# Nanobody variants against a DUF1488 family protein

The target was a DUF1488 family protein from Hyphomicrobiales.

Target sequence: MSLSFPNQSRSYEEAGKRIRFIGHDGMFEIPFFAGSDLFPGVTSEAGYLRAFDDARVSVYKAARRAYSAGRKPVYVLTRVDFG

Starting nanobody, numbered sequentially rather than by an antibody scheme: EVQLVESGGGLVQPGGSLTLSCAASGSLSKIFQVAWYRQAPGKKRELVAGISKYGSILYMDSVKGRFTISRDNAKNSVYLQMNSLRAEDTAVYYCTAVYLDTKRNFDTIYWGQGTLVTVSS

A model of the two together, with the target as the first chain:
């Protein structure tokens, strides 16, 4: 499994209350979402982005776990993915 | 809204070749990536190959060097050229498209109905 995160950009998805980020398998882009429910006590877009940035190590670990469990077009991370 | 129609499946002998086509209705300019998945009887669906709107390509290891994915935006189509086919390539092949609206951060995944590829003597 060769999932990496050289592109650290992310964006907030208002409709779904989640943060989109991109992983890479080689050059191929793998889209991920992290739900706002993973960051309790946060109520603003700026707050969610900061919470994501502070939790990157854990989020990327969860993303790698989800990716290794099977290939999907898009991954939506939930609390289960964090163990 | 996007509809995907696969074609090009069929019966072929080992060592033979097939080209699968995935024609999309609607604009591909908003499609983030297109991929081929396959599902053999009794097996889970698995990724075969993918191509992003940026031209990045991914193949599963078992098809590298034998399969080639390509995209023709003018024809709203994605192709999978399958060479040196083996019995283990027998499966229903599905085209998928991931639509990401970066302004709204939505994702929508479209799936075709599938096209059967049978590799048999």

All structures and effects on binding were predicted computationally, and none was measured.

## Round 1: F106→D

The CDR3 mutation F106→D was predicted to be beneficial and gave the new running best. Neither side chain touched the target consistently, so direct contacts did not explain the gain. Nearby, binder N105 left target S11 and E13 and hydrogen-bonded to R18, suggesting an indirect effect through the loop.

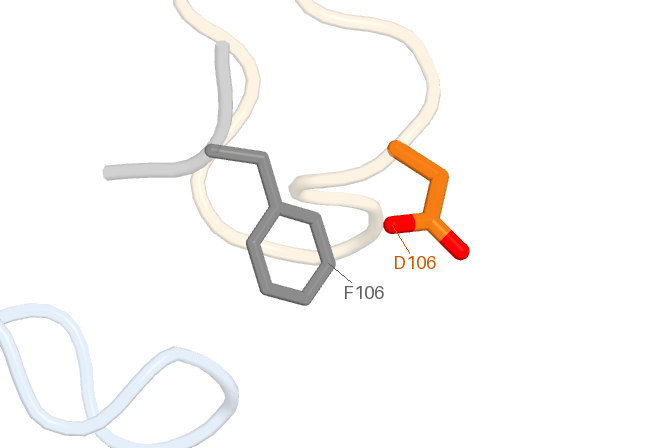
F106→D, with the old binder overlaid on the new pose, the old side chain gray and the new one orange; target residues, otherwise blue, are too distant to be drawn. Dashes in these pictures mark polar contacts in a single prediction; the discussion ignores those that don't recur across predictions.

## Round 2: L100→I

L100→I in CDR3 ranked lower than the running best. Leucine had rested against target R20, P31 and F33, with a backbone hydrogen bond to R20. Isoleucine lost that bond and the F33 contact, while binder N105 lost its hold on target R18. Branching closer to the backbone may have suited this surface less well.

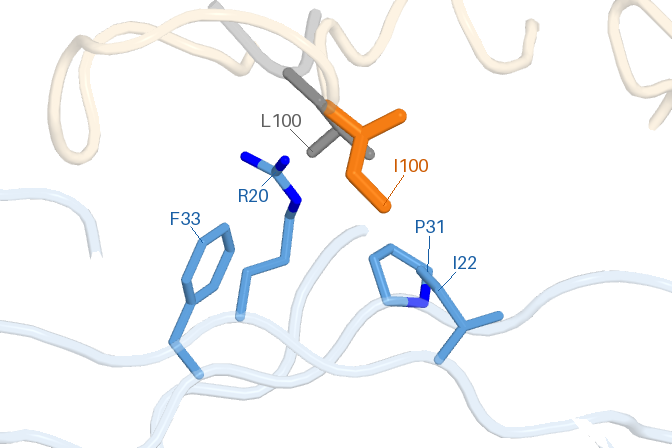
L100→I with target R20, I22, P31 and F33.

## Round 3: L58→M and N105→E

Together, L58→M in CDR2 and N105→E in CDR3 were predicted to boost binding, and both were carried forward. M58 kept the contact with target F28 and exchanged M1 for D25. E105 touched target G16 and replaced a hydrogen bond to R18 with a salt bridge. Binder D101 also gained a salt bridge to target R20 and a backbone hydrogen bond to the like-charged E13. Better charge pairing was a plausible cause, although this round did not separate the mutations.

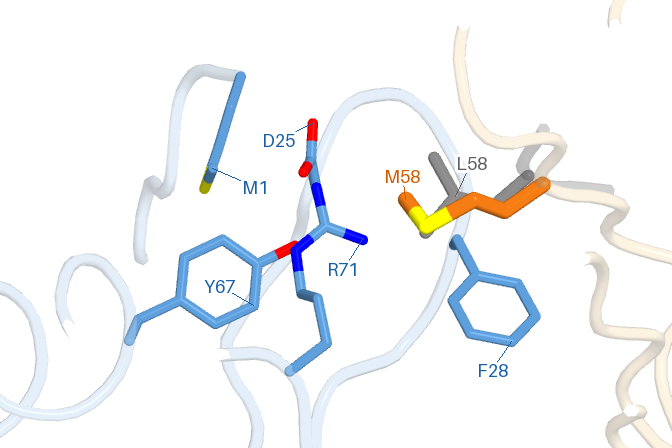
L58→M with target M1, D25, F28, Y67 and R71.

## Round 4: Q33→K and S56→V

Combining Q33→K in CDR1 with S56→V in CDR2 was predicted to be strongly deleterious. The variant could not be placed reliably on the target. Q33 had hydrogen-bonded to the backbone of target E29, and S56 to E29 and the M27 backbone. Valine has no hydroxyl and lysine no amide, so either could have disturbed this network.

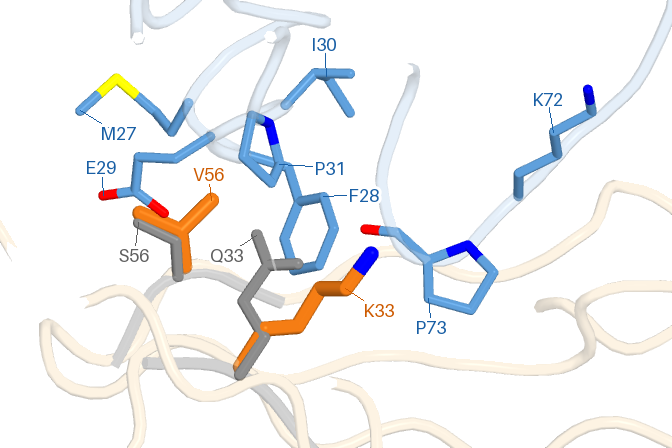
Q33→K and S56→V overlaid on the earlier pose, near target M27, F28, E29 and P31.

## Round 5: E105→N

Reverting the CDR3 glutamate, E105→N, was predicted to diminish binding. Asparagine touched only target A15, giving up G16 and the R18 salt bridge, and the bridge from binder D101 to target R20 also disappeared. Because M58 remained, this comparison isolated a benefit of E105, probably arising from its negative charge.

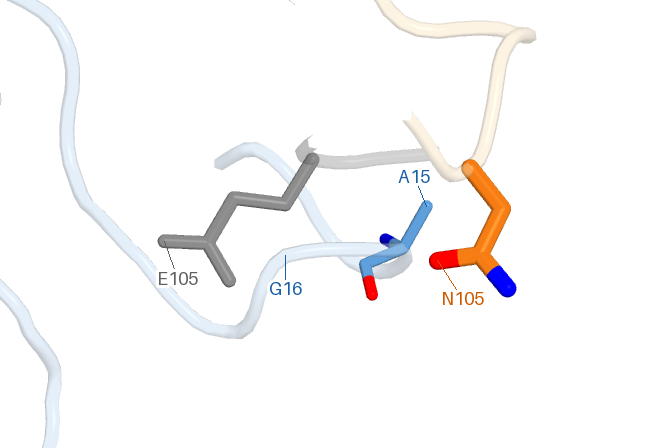
E105→N with target A15 and G16, the old binder overlaid on the new pose.

## Round 6: M58→L and I109→E

The variant carrying M58→L in CDR2 and I109→E in CDR3 ranked lower. L58 retained target F28 but not D25. E109 lay against target P73 and V74 as isoleucine had, while binder V98 lost its contact with V74. A carboxylate on this nonpolar patch may have been costly, but its effect could not be separated from that of L58.

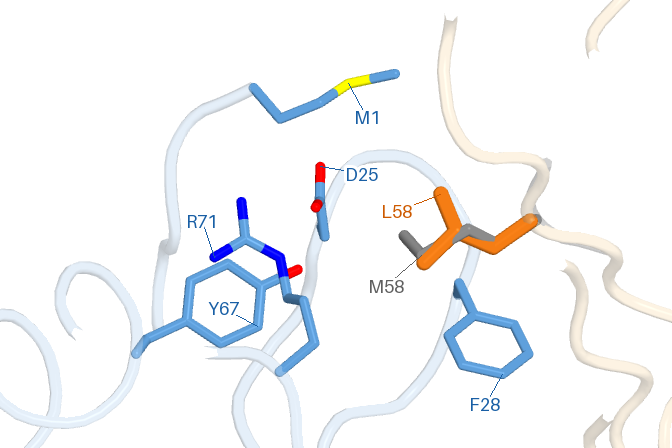
M58→L with target M1, D25, F28, Y67 and R71.

## Round 7: D107→H

D107→H in CDR3 was predicted to be deleterious. The aspartate had no persistent target contact in the running best, whereas histidine hydrogen-bonded to target R18 and touched F33 and V74. However, binder D101 lost its bonds to target E13 and R20, which may have outweighed the added contacts.

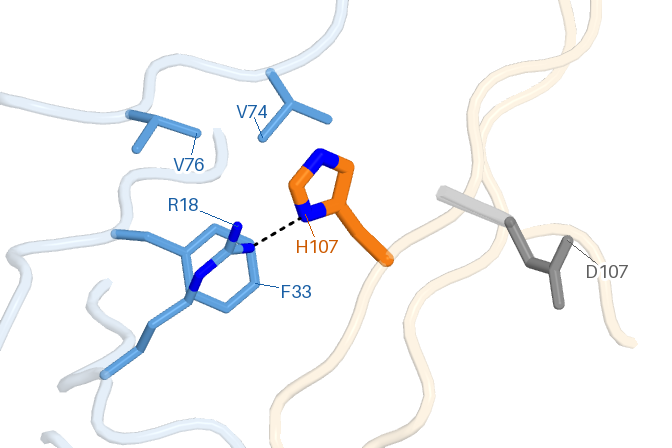
D107→H with target R18, F33, V74 and V76, the old binder overlaid on the new pose.

## Round 8: V98→L and E105→L

Two CDR3 mutations, V98→L and E105→L, jointly diminished predicted binding. Residue 98 moved from target P73 and V74 to P31. L105 lay against target R18 and V76 but could not form a salt bridge, and R18 hydrogen-bonded to binder T102 instead of T108. Either the lost charge pair or the shifted packing could have been responsible.

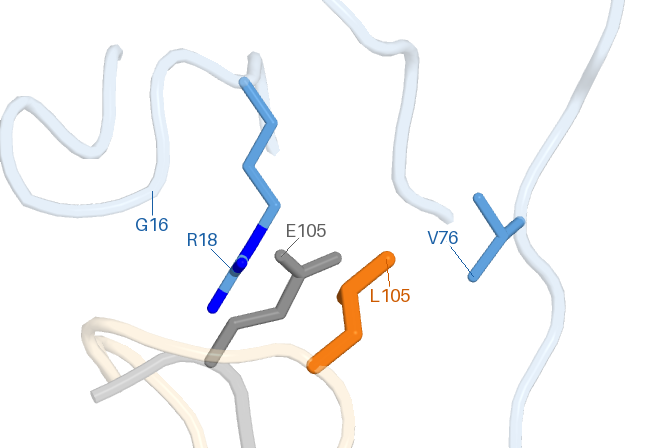
E105→L with target G16, R18 and V76.

## Round 9: S56→R and E105→M

With S56→R in CDR2 and E105→M in CDR3, the design ranked lower. R56 touched target M27, F28 and E29 without serine's hydrogen bonds. M105 left target G16 and R18 for F33, V74 and V76, and binder T108 also lost its bond to R18. The new nonpolar contacts apparently did not compensate for the polar ones lost.

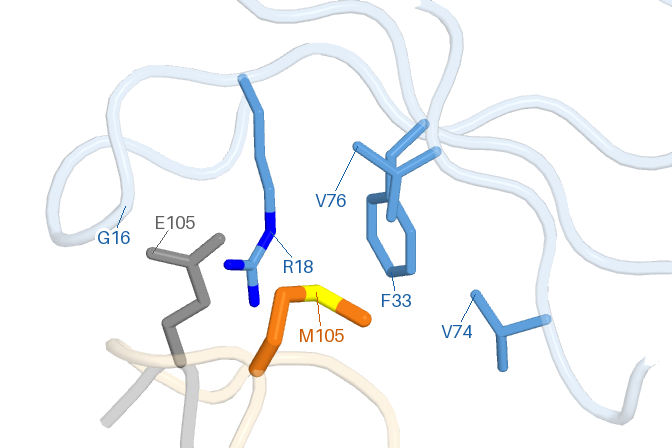
E105→M with target G16, R18, F33, V74 and V76.

## Round 10: Q33→I and S56→G

Q33→I in CDR1 with S56→G in CDR2 ranked far below the running best. No dependable binding mode emerged, so the new contacts were unknown. Neither replacement has a side chain able to hydrogen-bond, and the loss of the original bonds to target M27 and E29 was a likely explanation.

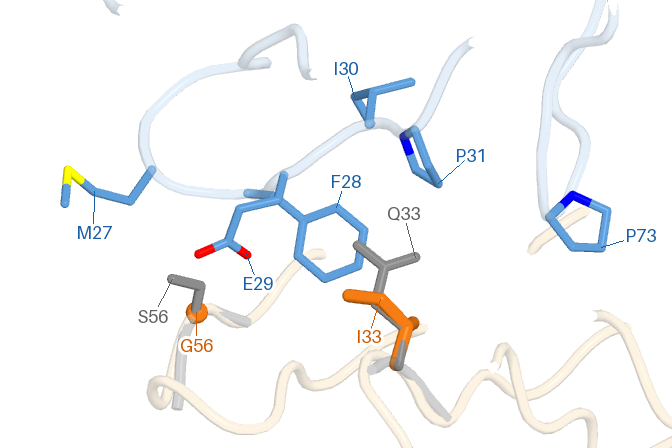
Q33→I and S56→G overlaid on the earlier pose, near target M27, F28, E29 and P31.

## Round 11: F32→Y and S56→D

The pairing of F32→Y in CDR1 and S56→D in CDR2 was predicted to diminish binding sharply, and it left the complex uncertain. F32 had covered target E29 and P31, where tyrosine would need room for a hydroxyl. D56 would put a negative charge beside target E29, serine's former partner. Repulsion was plausible, but neither mutation was tested alone.

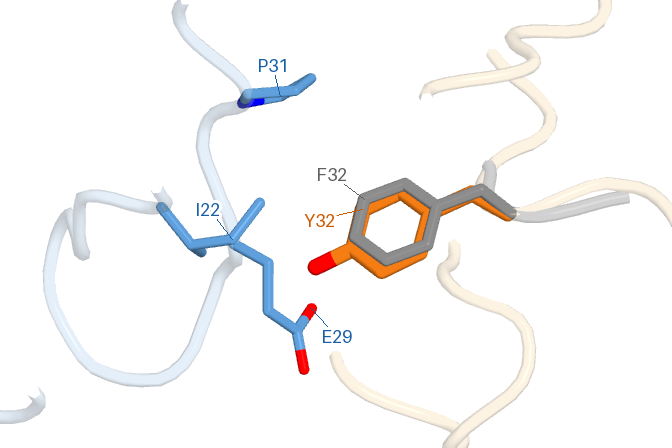
F32→Y overlaid on the earlier pose, near target I22, E29 and P31.

## Round 12: L100→N and E105→R

L100→N and E105→R, both in CDR3, were together predicted to be highly deleterious. The binder's position was poorly defined. Judging from the earlier contacts, asparagine would remove a nonpolar surface from target R20, while arginine would turn the attraction to target R18 into a meeting of positive charges.

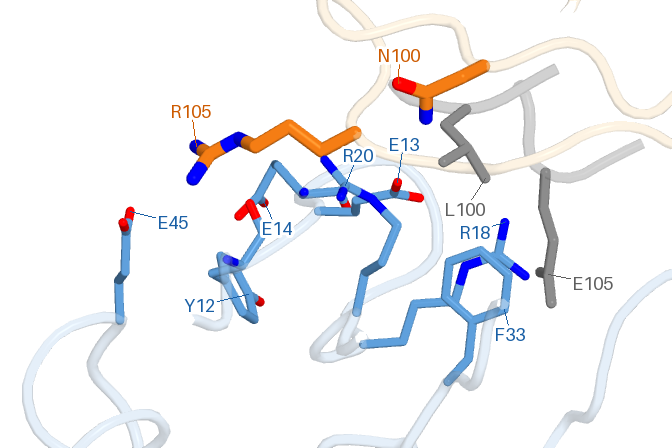
L100→N and E105→R overlaid on the earlier pose, near target E13, R18, R20 and F33.

## Round 13: Y54→K and L100→D

Introducing Y54→K in CDR2 and L100→D in CDR3 gave a far lower ranking and no trustworthy complex. Y54 had leaned on target E29, and L100 on target R20. Each replacement offered a charge opposite to its neighbour's, so the result suggested that packing mattered more than charge at one or both sites.

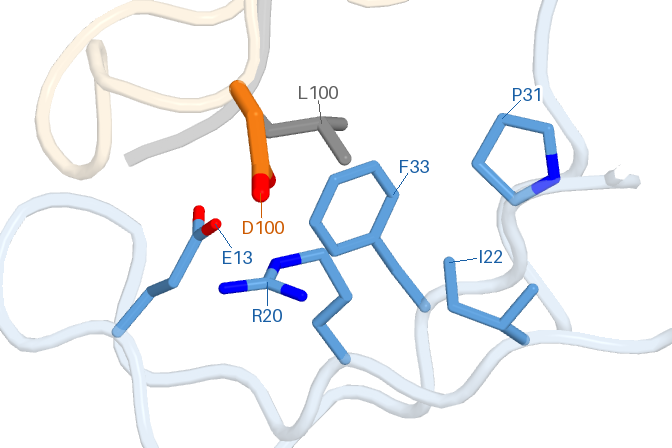
L100→D overlaid on the earlier pose, near target E13, R20, I22, P31 and F33.

## Round 14: L100→E

On its own, L100→E in CDR3 was predicted to be strongly deleterious, and the binding geometry was unresolved. Although leucine contacted the basic target R20, it also lay near the nonpolar I22, P31 and F33 and the acidic E13. Those surroundings probably disfavoured a carboxylate, consistent with round 13.

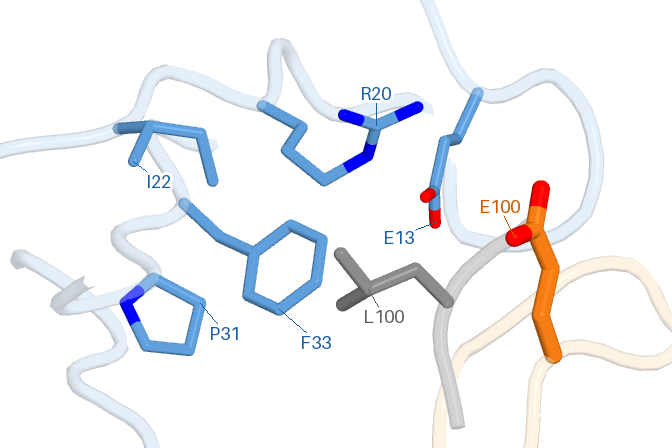
L100→E overlaid on the earlier pose, near target E13, R20, I22, P31 and F33.

## Round 15: S56→H and I109→L

The combination of S56→H in CDR2 and I109→L in CDR3 ranked higher and became the running best. Histidine gave up target F28 but preserved the hydrogen bonds to E29 and the M27 backbone, which may explain why it was accommodated. L109 kept target P73 and released V74, while binder T96 gained a contact with P73. Neither mutation could be credited individually.

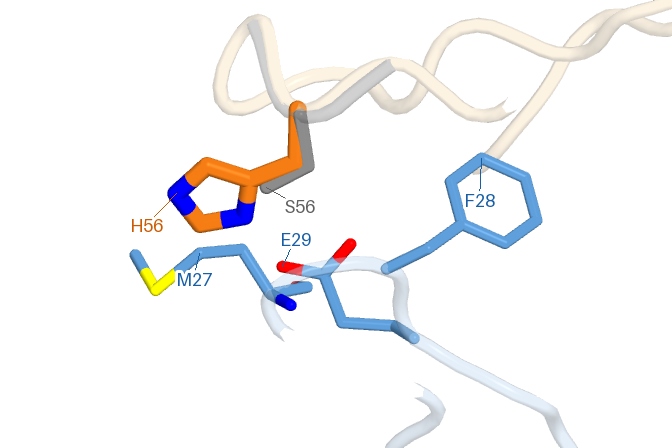
S56→H with target M27, F28 and E29.

## Round 16: E105→N

Repeated in the new running best, the CDR3 mutation E105→N ranked far lower. Glutamate had touched target G16 and formed a salt bridge with R18, whereas asparagine made no lasting contact. Binder framework residue Y37 also lost its hydrogen bond to the backbone of target K72. As in round 5, the result supported a role for the charge pair.

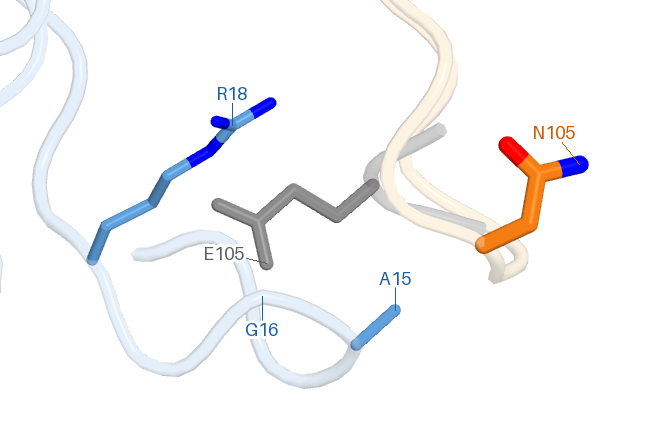
E105→N with target A15, G16 and R18.

## Round 17: H56→L and L100→Y

H56→L in CDR2 together with L100→Y in CDR3 was predicted to diminish binding greatly. The modelled complex was too uncertain to interpret. Leucine could not reproduce histidine's hydrogen bonds to target M27 and E29, and tyrosine may have been too bulky for the site beside target R20.

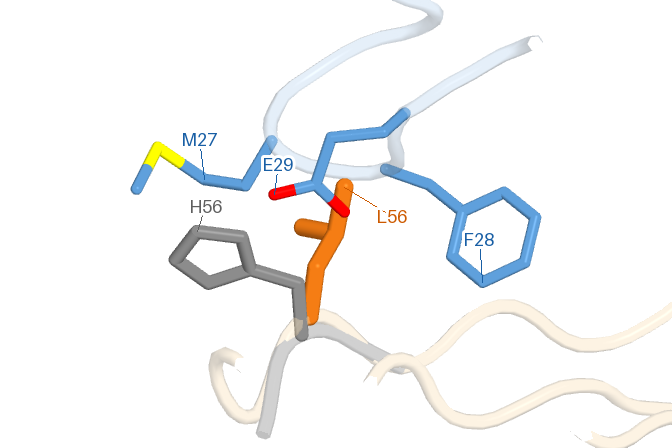
H56→L overlaid on the earlier pose, near target M27, F28 and E29.

## Round 18: F32→L and S52→T

F32→L in CDR1 and S52→T in CDR2 were jointly predicted to be very deleterious, with no reliable placement of the binder. F32 had lain against target E29 and P31, and S52 had hydrogen-bonded to E29. Both mutations broadly conserved chemistry, suggesting that shape mattered, whether through the lost ring or the added methyl group.

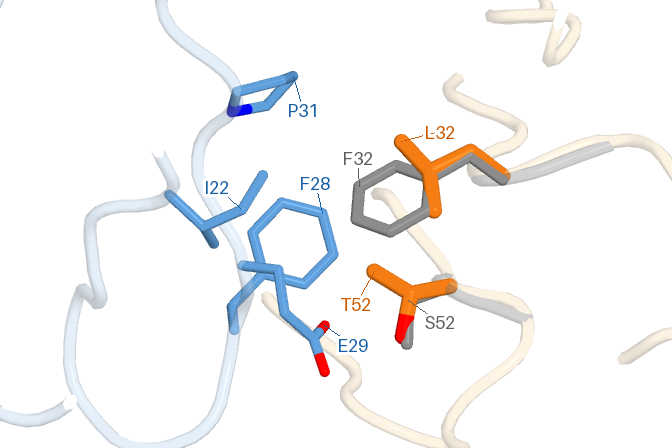
F32→L and S52→T overlaid on the earlier pose, near target I22, F28, E29 and P31.

## Round 19: T108→V

The CDR3 mutation T108→V ranked far below the running best and yielded no well-defined complex. Threonine had hydrogen-bonded to target R18 while touching F33 and V74. Valine is nearly the same shape but lacks the hydroxyl, which pointed to that group's importance, either in holding R18 or in organising the loop.

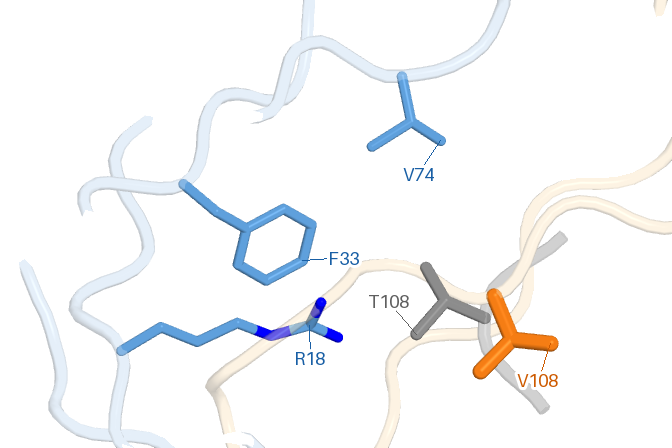
T108→V overlaid on the earlier pose, near target R18, F33 and V74.

## Best design and target preferences

The best design came from round 15 and ranked far higher than the start, with a confidently predicted interface. It carried S56→H, L58→M, N105→E, F106→D and I109→L.

Final sequence: EVQLVESGGGLVQPGGSLTLSCAASGSLSKIFQVAWYRQAPGKKRELVAGISKYGHIMYMDSVKGRFTISRDNAKNSVYLQMNSLRAEDTAVYYCTAVYLDTKREDDTLYWGQGTLVTVSS

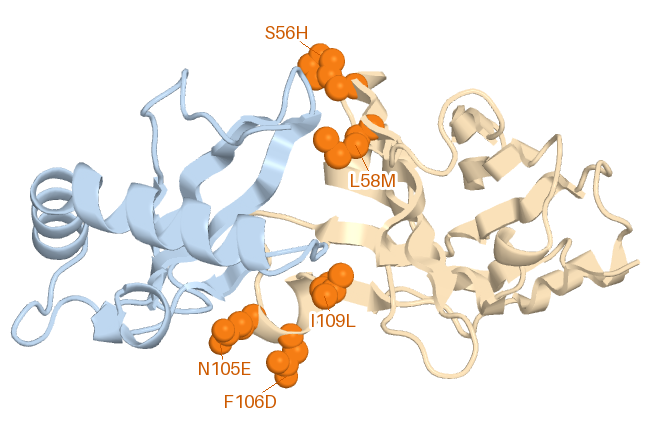
The final complex, with the target pale blue, the binder pale orange and the side chains that differ from the start as orange spheres.

The predictions favoured acidic and hydroxyl-bearing CDR3 residues facing the target's arginines: E105 and T108 at R18, and D101 at R20. Single mutations supported E105 and T108, whereas the role of D101 was inferred from contacts. Leucine was preferred at binder position 100, and aspartate at 106 and 107 despite their lack of stable contacts in the best design.

Around target M27 to P31, the favoured binder supplied hydrogen bonds from Q33, S52 and H56, with packing from F32, Y54 and M58. Target P73 and V74 were covered by a largely nonpolar binder surface comprising Y37, T96, V98, L109 and W111. Individual preferences in both regions were less certain, because their residues were mutated only in pairs or not at all.

The predictions argued against removing the charge at binder position 105 or the hydroxyl at 108, and against placing an acid at 100 merely because an arginine was close. Variants that gave up hydrogen-bond donors facing target M27 and E29 also ranked poorly, and added contacts did not help when the salt bridges to R18 or R20 were lost.